# Mutating a minibinder against a death-on-curing family toxin

The target is a bacterial type II toxin-antitoxin system death-on-curing family toxin.

Target sequence: MSTEHDECFHLTMEIVLEIHAAAIAGFGGSDGLRERALLESAIAAPQATFGGESVYVDVPEMAAAYLFYLCRNHPFIDGNKRAALGACLVFLRLNGIEPAPDGPDWEQLTLDVAASKLDRDATTERLRTLLPGAKPRKTKARAKTNR

Starting binder: MFANLKKFFLFVELIARIALYRKALANSDDPEAAREELEKEFDEMLERIREGDDDEAEEDEEELKKLEEAIVKQ

Structure prediction before any mutation:
Amino acid sequence: MSTEHDECFHLTMEIVLEIHAAAIAGFGGSDGLRERALLESAIAAPQATFGGESVYVDVPEMAAAYLFYLCRNHPFIDGNKRAALGACLVFLRLNGIEPAPDGPDWEQLTLDVAASKLDRDATTERLRTLLPGAKPRKTKARAKTNR
Amino acid sequence: MFANLKKFFLFVELIARIALYRKALANSDDPEAAREELEKEFDEMLERIREGDDDEAEEDEEELKKLEEAIVKQ
Repeated sequence: MSTEHDECFHLTMEIVLEIHAAAIAGFGGSDGLRERALLESAIAAPQATFGGESVYVDVPEMAAAYLFYLCRNHPFIDGNKRAALGACLVFLRLNGIEPAPDGPDWEQLTLDVAASKLDRDATTERLRTLLPGAKPRKTKARAKTNR
Repeated sequence: MFANLKKFFLFVELIARIALYRKALANSDDPEAAREELEKEFDEMLERIREGDDDEAEEDEEELKKLEEAIVKQ
């Protein structure tokens, strides 16, 4: 027996709040939620479906969506960038993808997303370069501007 | 900006492993096996920290042990 949820382990509110608490406890900043609806929206967007199917092609694209929407929705008082990165990393690990080790490329990716330098598709392509155990998926680069 | 990205990656890994452990418990009729797997994963994380062999490694080890005690020992 299989369902759409059996194939993908998505983040819950509880897990994201744990990630944020770890970011604040380990690195400082004010805890607290600026607006819960923004957090709920950012968590829901990577789980979006159309016709019963995920709108995302694979786990890395969903992970990039967690990073992107948490950064852009800015739901916390502090720690939004770390929470967004953490959500991406936790989601990858829950679904069997080992991310590259810590390093400056993760920091730069997160900063670029937060500074609105990358749209969602570009965020996904940058993320794929940090997943050494996953298949390369760069075959459709021309189609980035679908509008 | 991230001041200590290595430590954050460690905590993120721990959070993911705990979430997998909780899911295994919910689906398992052998909770002792699930607990043993989590403890093995903690030991593996500690060994990677010790292989780093710097002052940050000692601090990271202390934080991991505190989290393990708070979460796994019930």

Every structure and outcome here comes from computer prediction, not from an experiment.

## M1L, A3N and D43A

What follows from two mutations in the binder's opening loop and one in helix 2?

Result: Predicted binding is improved, and this mutant becomes the best design so far. Leu1 keeps methionine's contact with the target's Glu107 but leaves Leu111, while binder Phe2 loses the target's Arg82, Leu85 and Thr110. Positions 3 and 43 make no lasting target contact, so the contacts do not explain the gain.

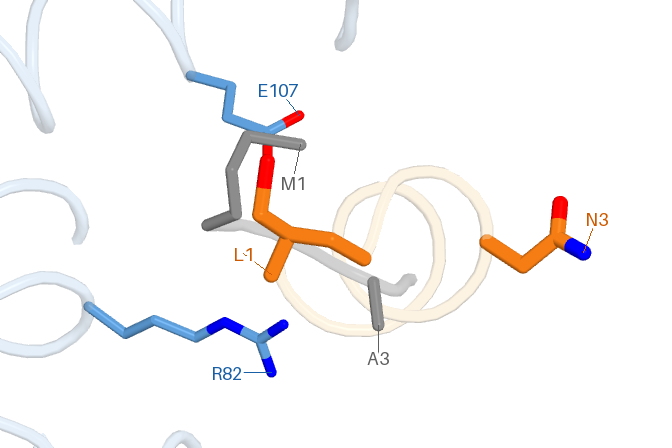
M1L and A3N near target Arg82 and Glu107, with the old binder laid onto the new pose, old side chains gray, new ones orange and target residues blue. The close-ups each come from a single predicted structure, whose polar contacts are dashed; the text goes by what most predictions agree on, which may be fewer bonds.

## F9I, A16V and L20F

How does helix 1 respond to reshaping three hydrophobic side chains?

Result: The calculation strongly disfavors the mutant and cannot place it reliably. Binder Phe9 had rested against the target's Leu89, Pro101, Asp102 and Trp106, Ala16 against Val90 and Arg93, and Leu20 against Phe9 and Leu94. Losing a flat ring or crowding a snug site could each be responsible.

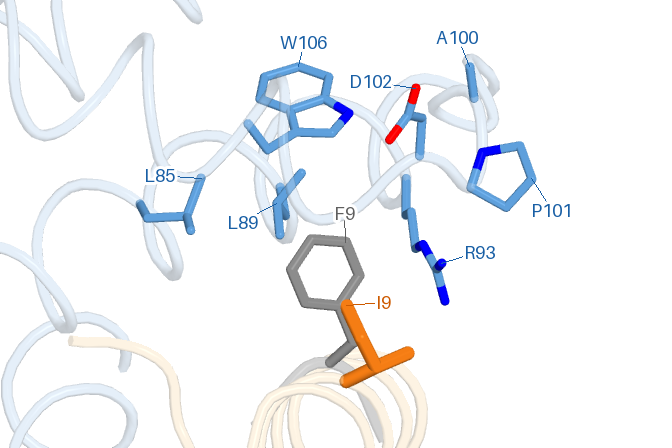
F9I with target Leu89, Pro101, Asp102 and Trp106.

## F2K, F9Q and I15L

What if two binder phenylalanines turn polar and an isoleucine becomes leucine?

Result: Predicted binding is greatly reduced, with no dependable binding arrangement. Binder Phe2 had touched the target's Pro104 and Glu107, and binder Ile15 its Glu18, Ile19 and Val90. Glutamine at position 9 probably suits the target's greasy Leu89 and Trp106 poorly, though its effect is not isolated.

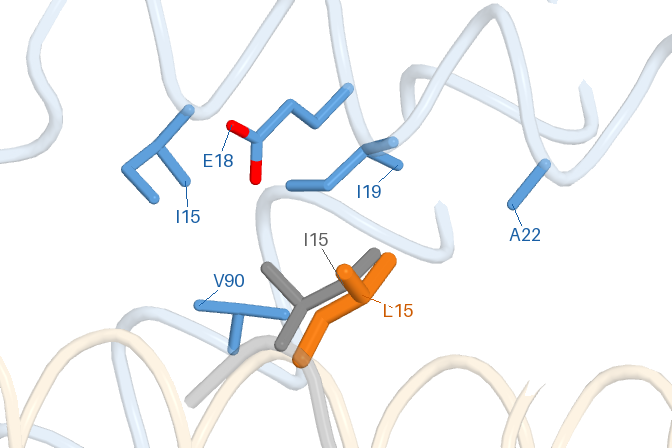
I15L with target Glu18, Ile19 and Val90.

## K6L and F8I

How do two branched hydrocarbon side chains fare early in helix 1?

Result: They are predicted to impair binding severely, leaving the binder's placement uncertain. Binder Lys6 had offered a positive charge beside the target's Asp102, and Phe8 had covered its Ala22, Ala23, Arg82 and Gly86. Small target residues leave room for a ring, which isoleucine may fail to fill.

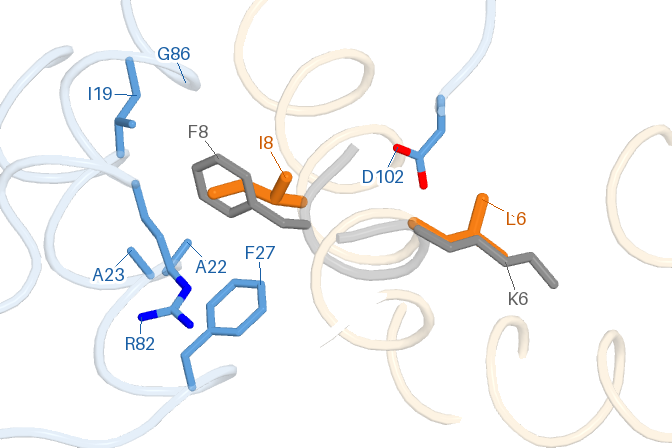
F8I and K6L with target Ala22, Ala23, Arg82, Gly86 and Asp102.

## N4Q, E13A and L20R

What comes of lengthening a loop amide while making helix 1 more positive?

Result: The modelled interface deteriorates sharply. Binder Gln4 settles against the target's Phe27, and Arg20 trades leucine's hydrophobic contacts for a hydrogen bond to the target's Arg93 backbone. Ala13, however, scarcely reaches Arg93, where glutamate had packed. Removing an acid and adding a base near that arginine may be costly.

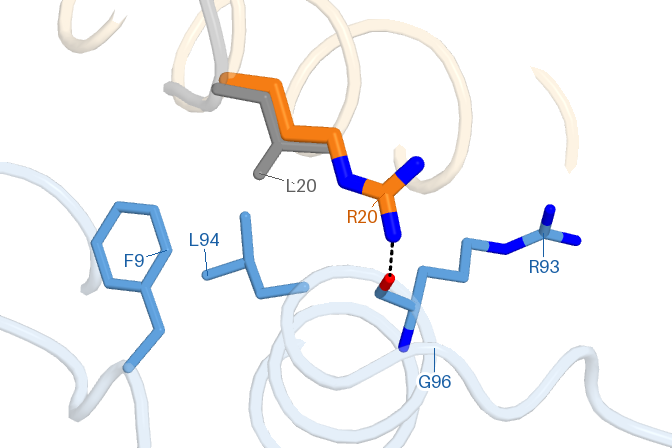
L20R with target Phe9, Arg93 and Leu94.

## F2D, I15F and K23Y

Can the binder exchange a loop ring for an acid and add two rings to helix 1?

Result: The mutant is heavily disfavored by the calculation, and no trustworthy complex emerges. Binder Asp2 could repel the target's Glu107, and Phe15 may be too bulky beside its Ile19 and Val90. Tyr23 replaces a lysine that lay against the target's Phe9. These possibilities cannot be separated.

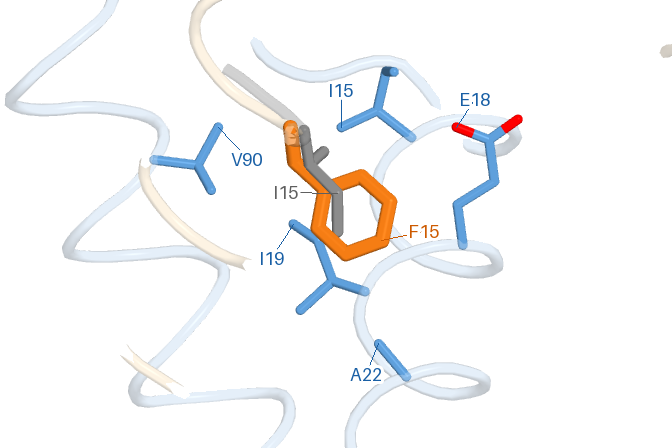
I15F with target Glu18, Ile19 and Val90.

## L1I, I15T and A16T

What happens with isoleucine first in the chain and two threonines midway along helix 1?

Result: The mutations are predicted to destabilize the complex greatly. Binder Ile1 moves from the target's Glu107 to Lys81 and Leu111, and its backbone hydrogen-bonds to Arg82. Thr15 keeps the target's Ile19 and Val90 but loses Glu18, while Thr16 swaps Val90 for Leu94. Hydroxyl groups plausibly suit this largely nonpolar patch poorly.

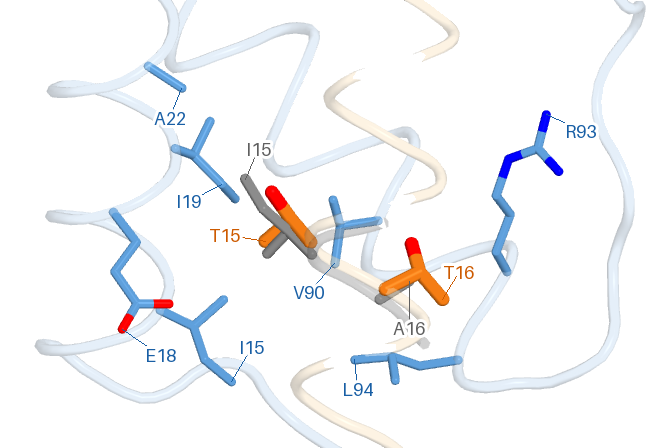
I15T and A16T with target Ile19, Val90, Arg93 and Leu94.

## V12M and E69A

How does a longer side chain in helix 1 fare alongside one less acid in helix 3?

Result: The modelled interface improves, making this the best design so far. Binder Met12 retains valine's contacts with the target's Gly86, Leu89 and Val90 and also reaches Ile19. Binder Phe2 regains the target's Arg82 and Leu85. Since position 69 stays off the target, fuller packing by flexible methionine is the likelier cause, though unproven.

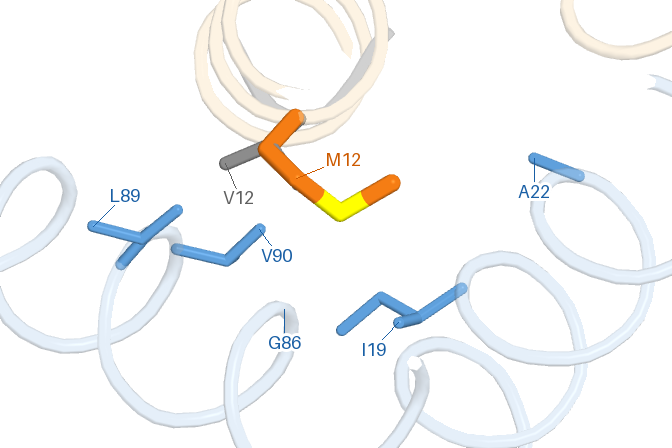
V12M with target Ile19, Gly86, Leu89 and Val90.

## N4Y, K7H and A16G

What do two new rings and a glycine do?

Result: Predicted binding drops steeply. Binder Tyr4 finds the target's Arg82, but His7 loses lysine's packing on Phe27 and hydrogen bond to the Gly26 backbone. Gly16 only grazes the target's Val90 and Leu94, where alanine had packed on Val90 and Arg93. Glycine may also loosen the helix.

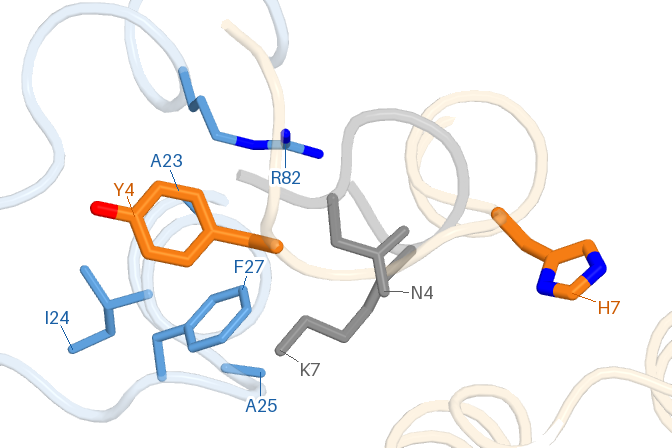
N4Y and K7H near target Phe27 and Arg82, with the old binder laid onto the new pose.

## L5Q and L20K

What if two leucines in helix 1 become polar?

Result: The pair is predicted to stabilize the complex and is kept in the best design so far. Binder Gln5 stays against the target's Asp102 and hydrogen-bonds to the Gly103 backbone. Lys20 leaves the target's Phe9, keeps Leu94 and hydrogen-bonds to the Arg93 backbone. Both sites seem to suit long side chains with polar tips. Binder Arg20 made that same backbone bond in a disfavored mutant, so the bond alone guarantees nothing.

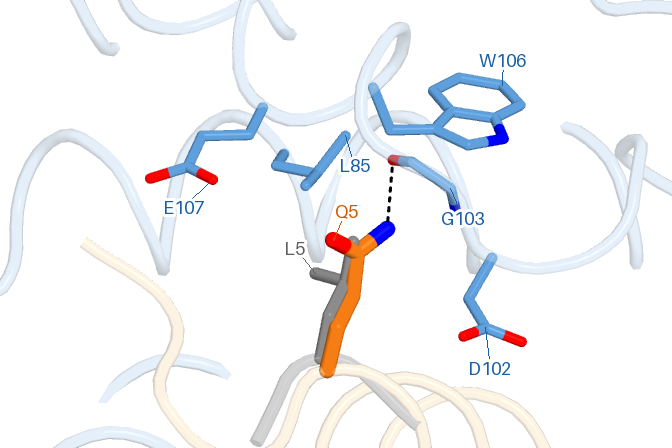
L5Q with target Asp102 and Gly103.

## F11A and A19G

Can helix 1 spare a ring and a methyl group?

Result: The calculation disfavors this mutant by a wide margin. Binder Phe11 had covered the target's Ala22 and Phe27, whereas alanine only brushes Ala22. Gly19 gives up alanine's packing on the target's Ile15 and Leu94, and binder Lys7 lets go of Gly26 and Phe27. Lost hydrophobic cover and a floppier helix are both plausible causes.

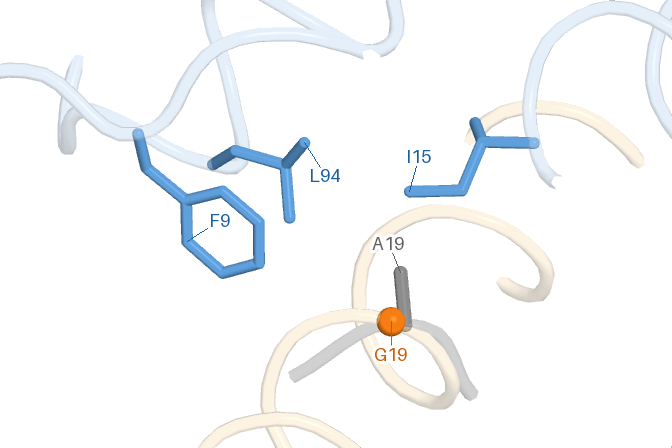
A19G with target Phe9, Ile15 and Leu94.

## K6R, A26E and I71L

How do two mutations in helix 1 combine with one in helix 3?

Result: The calculation favors them, and all three enter the best design so far. Binder Leu71 packs against the target's Glu18, which isoleucine hardly reached. Arg6 still only skims the target's Asp102, and Glu26 makes no persistent contact. Binder Glu13 gains a salt bridge to the target's Arg93, although binder Arg17 also approaches that positive charge. The new packing and bridge may both contribute.

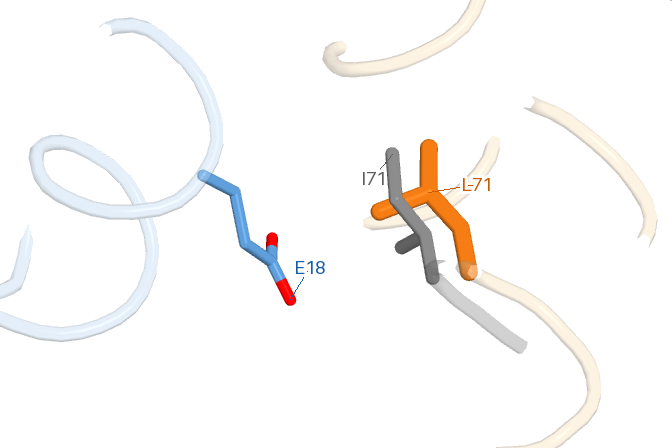
I71L with target Glu18.

## M45Q and E51K

What is the effect of two mutations confined to helix 2?

Result: Predicted binding is reduced. Neither position touches the target steadily, before or after, so any effect is probably indirect. Elsewhere, binder Phe2, Lys7 and Phe11 lose contacts with the target's Leu85, Gly26 and Phe27, respectively, while binder Arg22 gains a salt bridge to its Glu14.

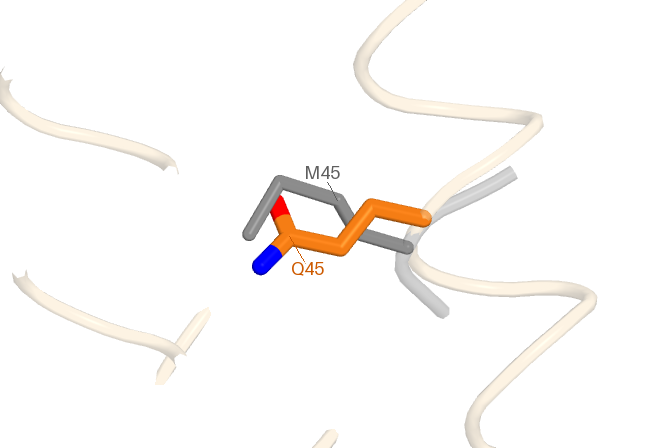
M45Q, with no target residue close enough to be drawn.

## R22K, M45Q and L46V

Does M45Q fare differently with other partners?

Result: This combination is also predicted to impair binding. Binder Lys22 forms salt bridges with the target's Glu14 and Glu18, where arginine reached only Glu18, but binder Glu13 loses its bridge to Arg93. Positions 45 and 46 stay off the target. M45Q is a shared suspect, though it is never tested alone.

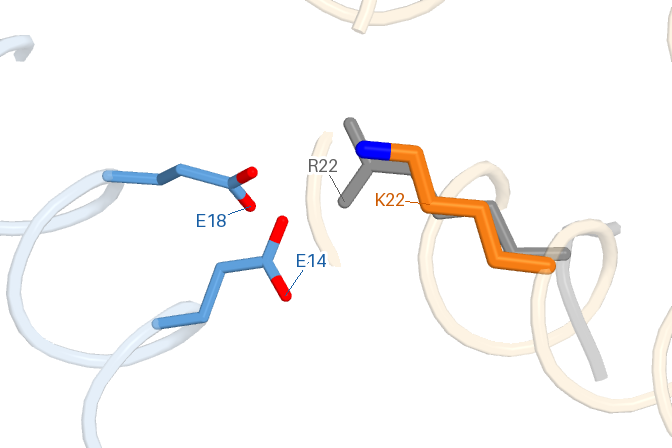
R22K with target Glu14 and Glu18.

## F9L, M12L and R17E

What follows from two leucines and a charge reversal in helix 1?

Result: The modelled interface deteriorates. Binder Leu12 preserves methionine's contacts, and Glu17 removes the like-charge pairing with the target's Arg93. Leu9, however, touches only the target's Pro101, abandoning Leu89, Asp102 and Trp106, and binder Leu1 loses its backbone hydrogen bonds. The missing ring is a likely cause, consistent with the other mutants that replace binder Phe9.

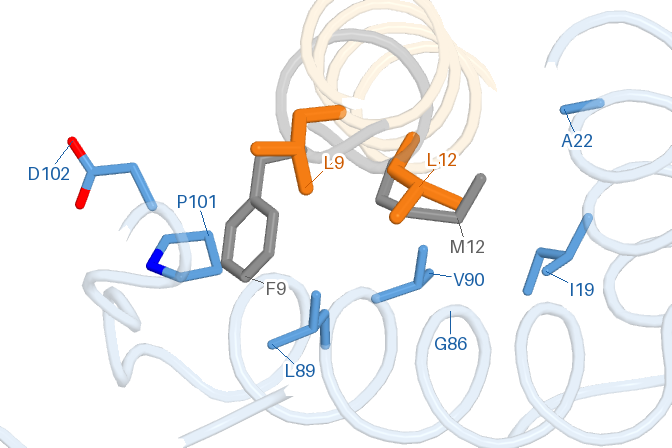
M12L and F9L with target Ile19, Leu89, Val90, Pro101 and Asp102.

## N4D and I18V

How do a loop acid and a shorter side chain in helix 1 fare?

Result: Predicted binding is essentially unchanged, and the mutations are not kept. Binder Asp4, like asparagine, only brushes the target's Phe27, and position 18 has no regular target contact either way. Both sites appear to tolerate these modest changes.

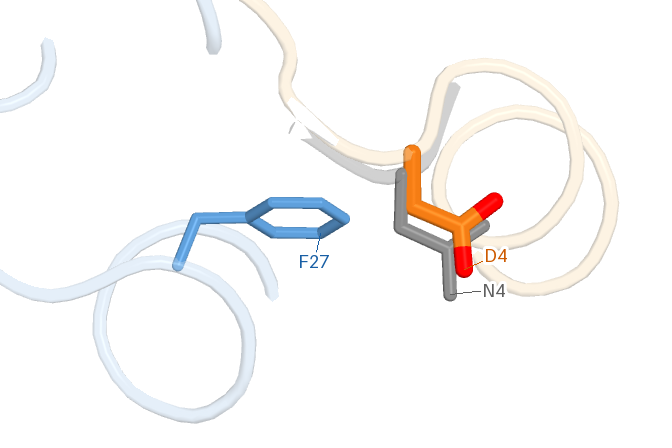
N4D with target Phe27.

## L1F, K20N and L67G

What happens when the first residue grows and side chains in helices 1 and 3 shrink?

Result: Predicted binding is much reduced, and the binder shifts on the target. Binder Phe1 loses leucine's packing on the target's Lys81 and Glu107 and its backbone hydrogen bonds to Arg82 and Glu107. Asn20 seems too short to keep the target's Arg93 backbone bond, and Gly67 loses leucine's contact with Ala22. Any of these losses could matter.

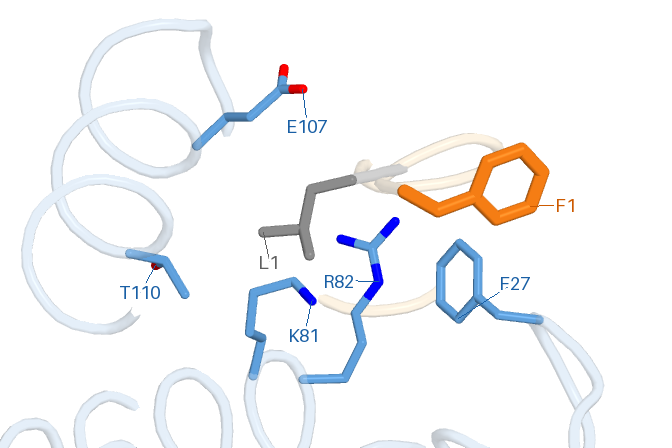
L1F with target Lys81, Arg82 and Glu107.

## What the predictions favor

The best design overall carries M1L, A3N, L5Q, K6R, V12M, L20K, A26E, D43A, E69A and I71L. Its interface is confidently modelled, and its predicted binding is far better than the starting binder's.

Final binder: LFNNQRKFFLFMELIARIAKYRKALENSDDPEAAREELEKEFAEMLERIREGDDDEAEEDEEELKKLEAALVKQ

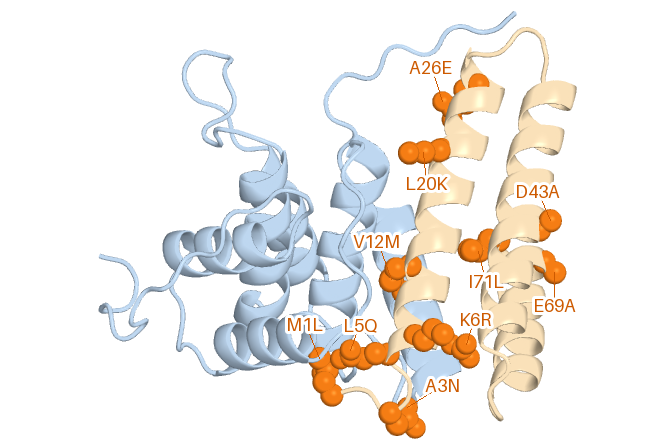
The whole final complex, with the target pale blue, the binder pale orange and side chains that differ from the start as orange spheres.

The predictions favor a hydrophobic face on helix 1, although grouped mutations make each preference an inference. Aromatic rings suit binder positions 8 and 11 near the target's Phe27, and position 9 against its Leu89 and Trp106. Binder Met12 and Ile15 cover the target's Ile19 and Val90, while small alanines fit at positions 16 and 19. Leucines at binder positions 1, 67 and 71 extend the packing, as does Phe2.

Around this face, the predictions favor long polar side chains. Binder Gln5, Lys7 and Lys20 reach the target's backbone at Gly103, Gly26 and Arg93, while binder Glu13 and Arg22 pair with the opposite charges of its Arg93 and Glu18.

They disfavor mutants that remove the binder's interface rings, put glycine or threonine in the hydrophobic face, or enlarge positions 15 and 16. Changes to helix 2 also call for care, even without direct target contact.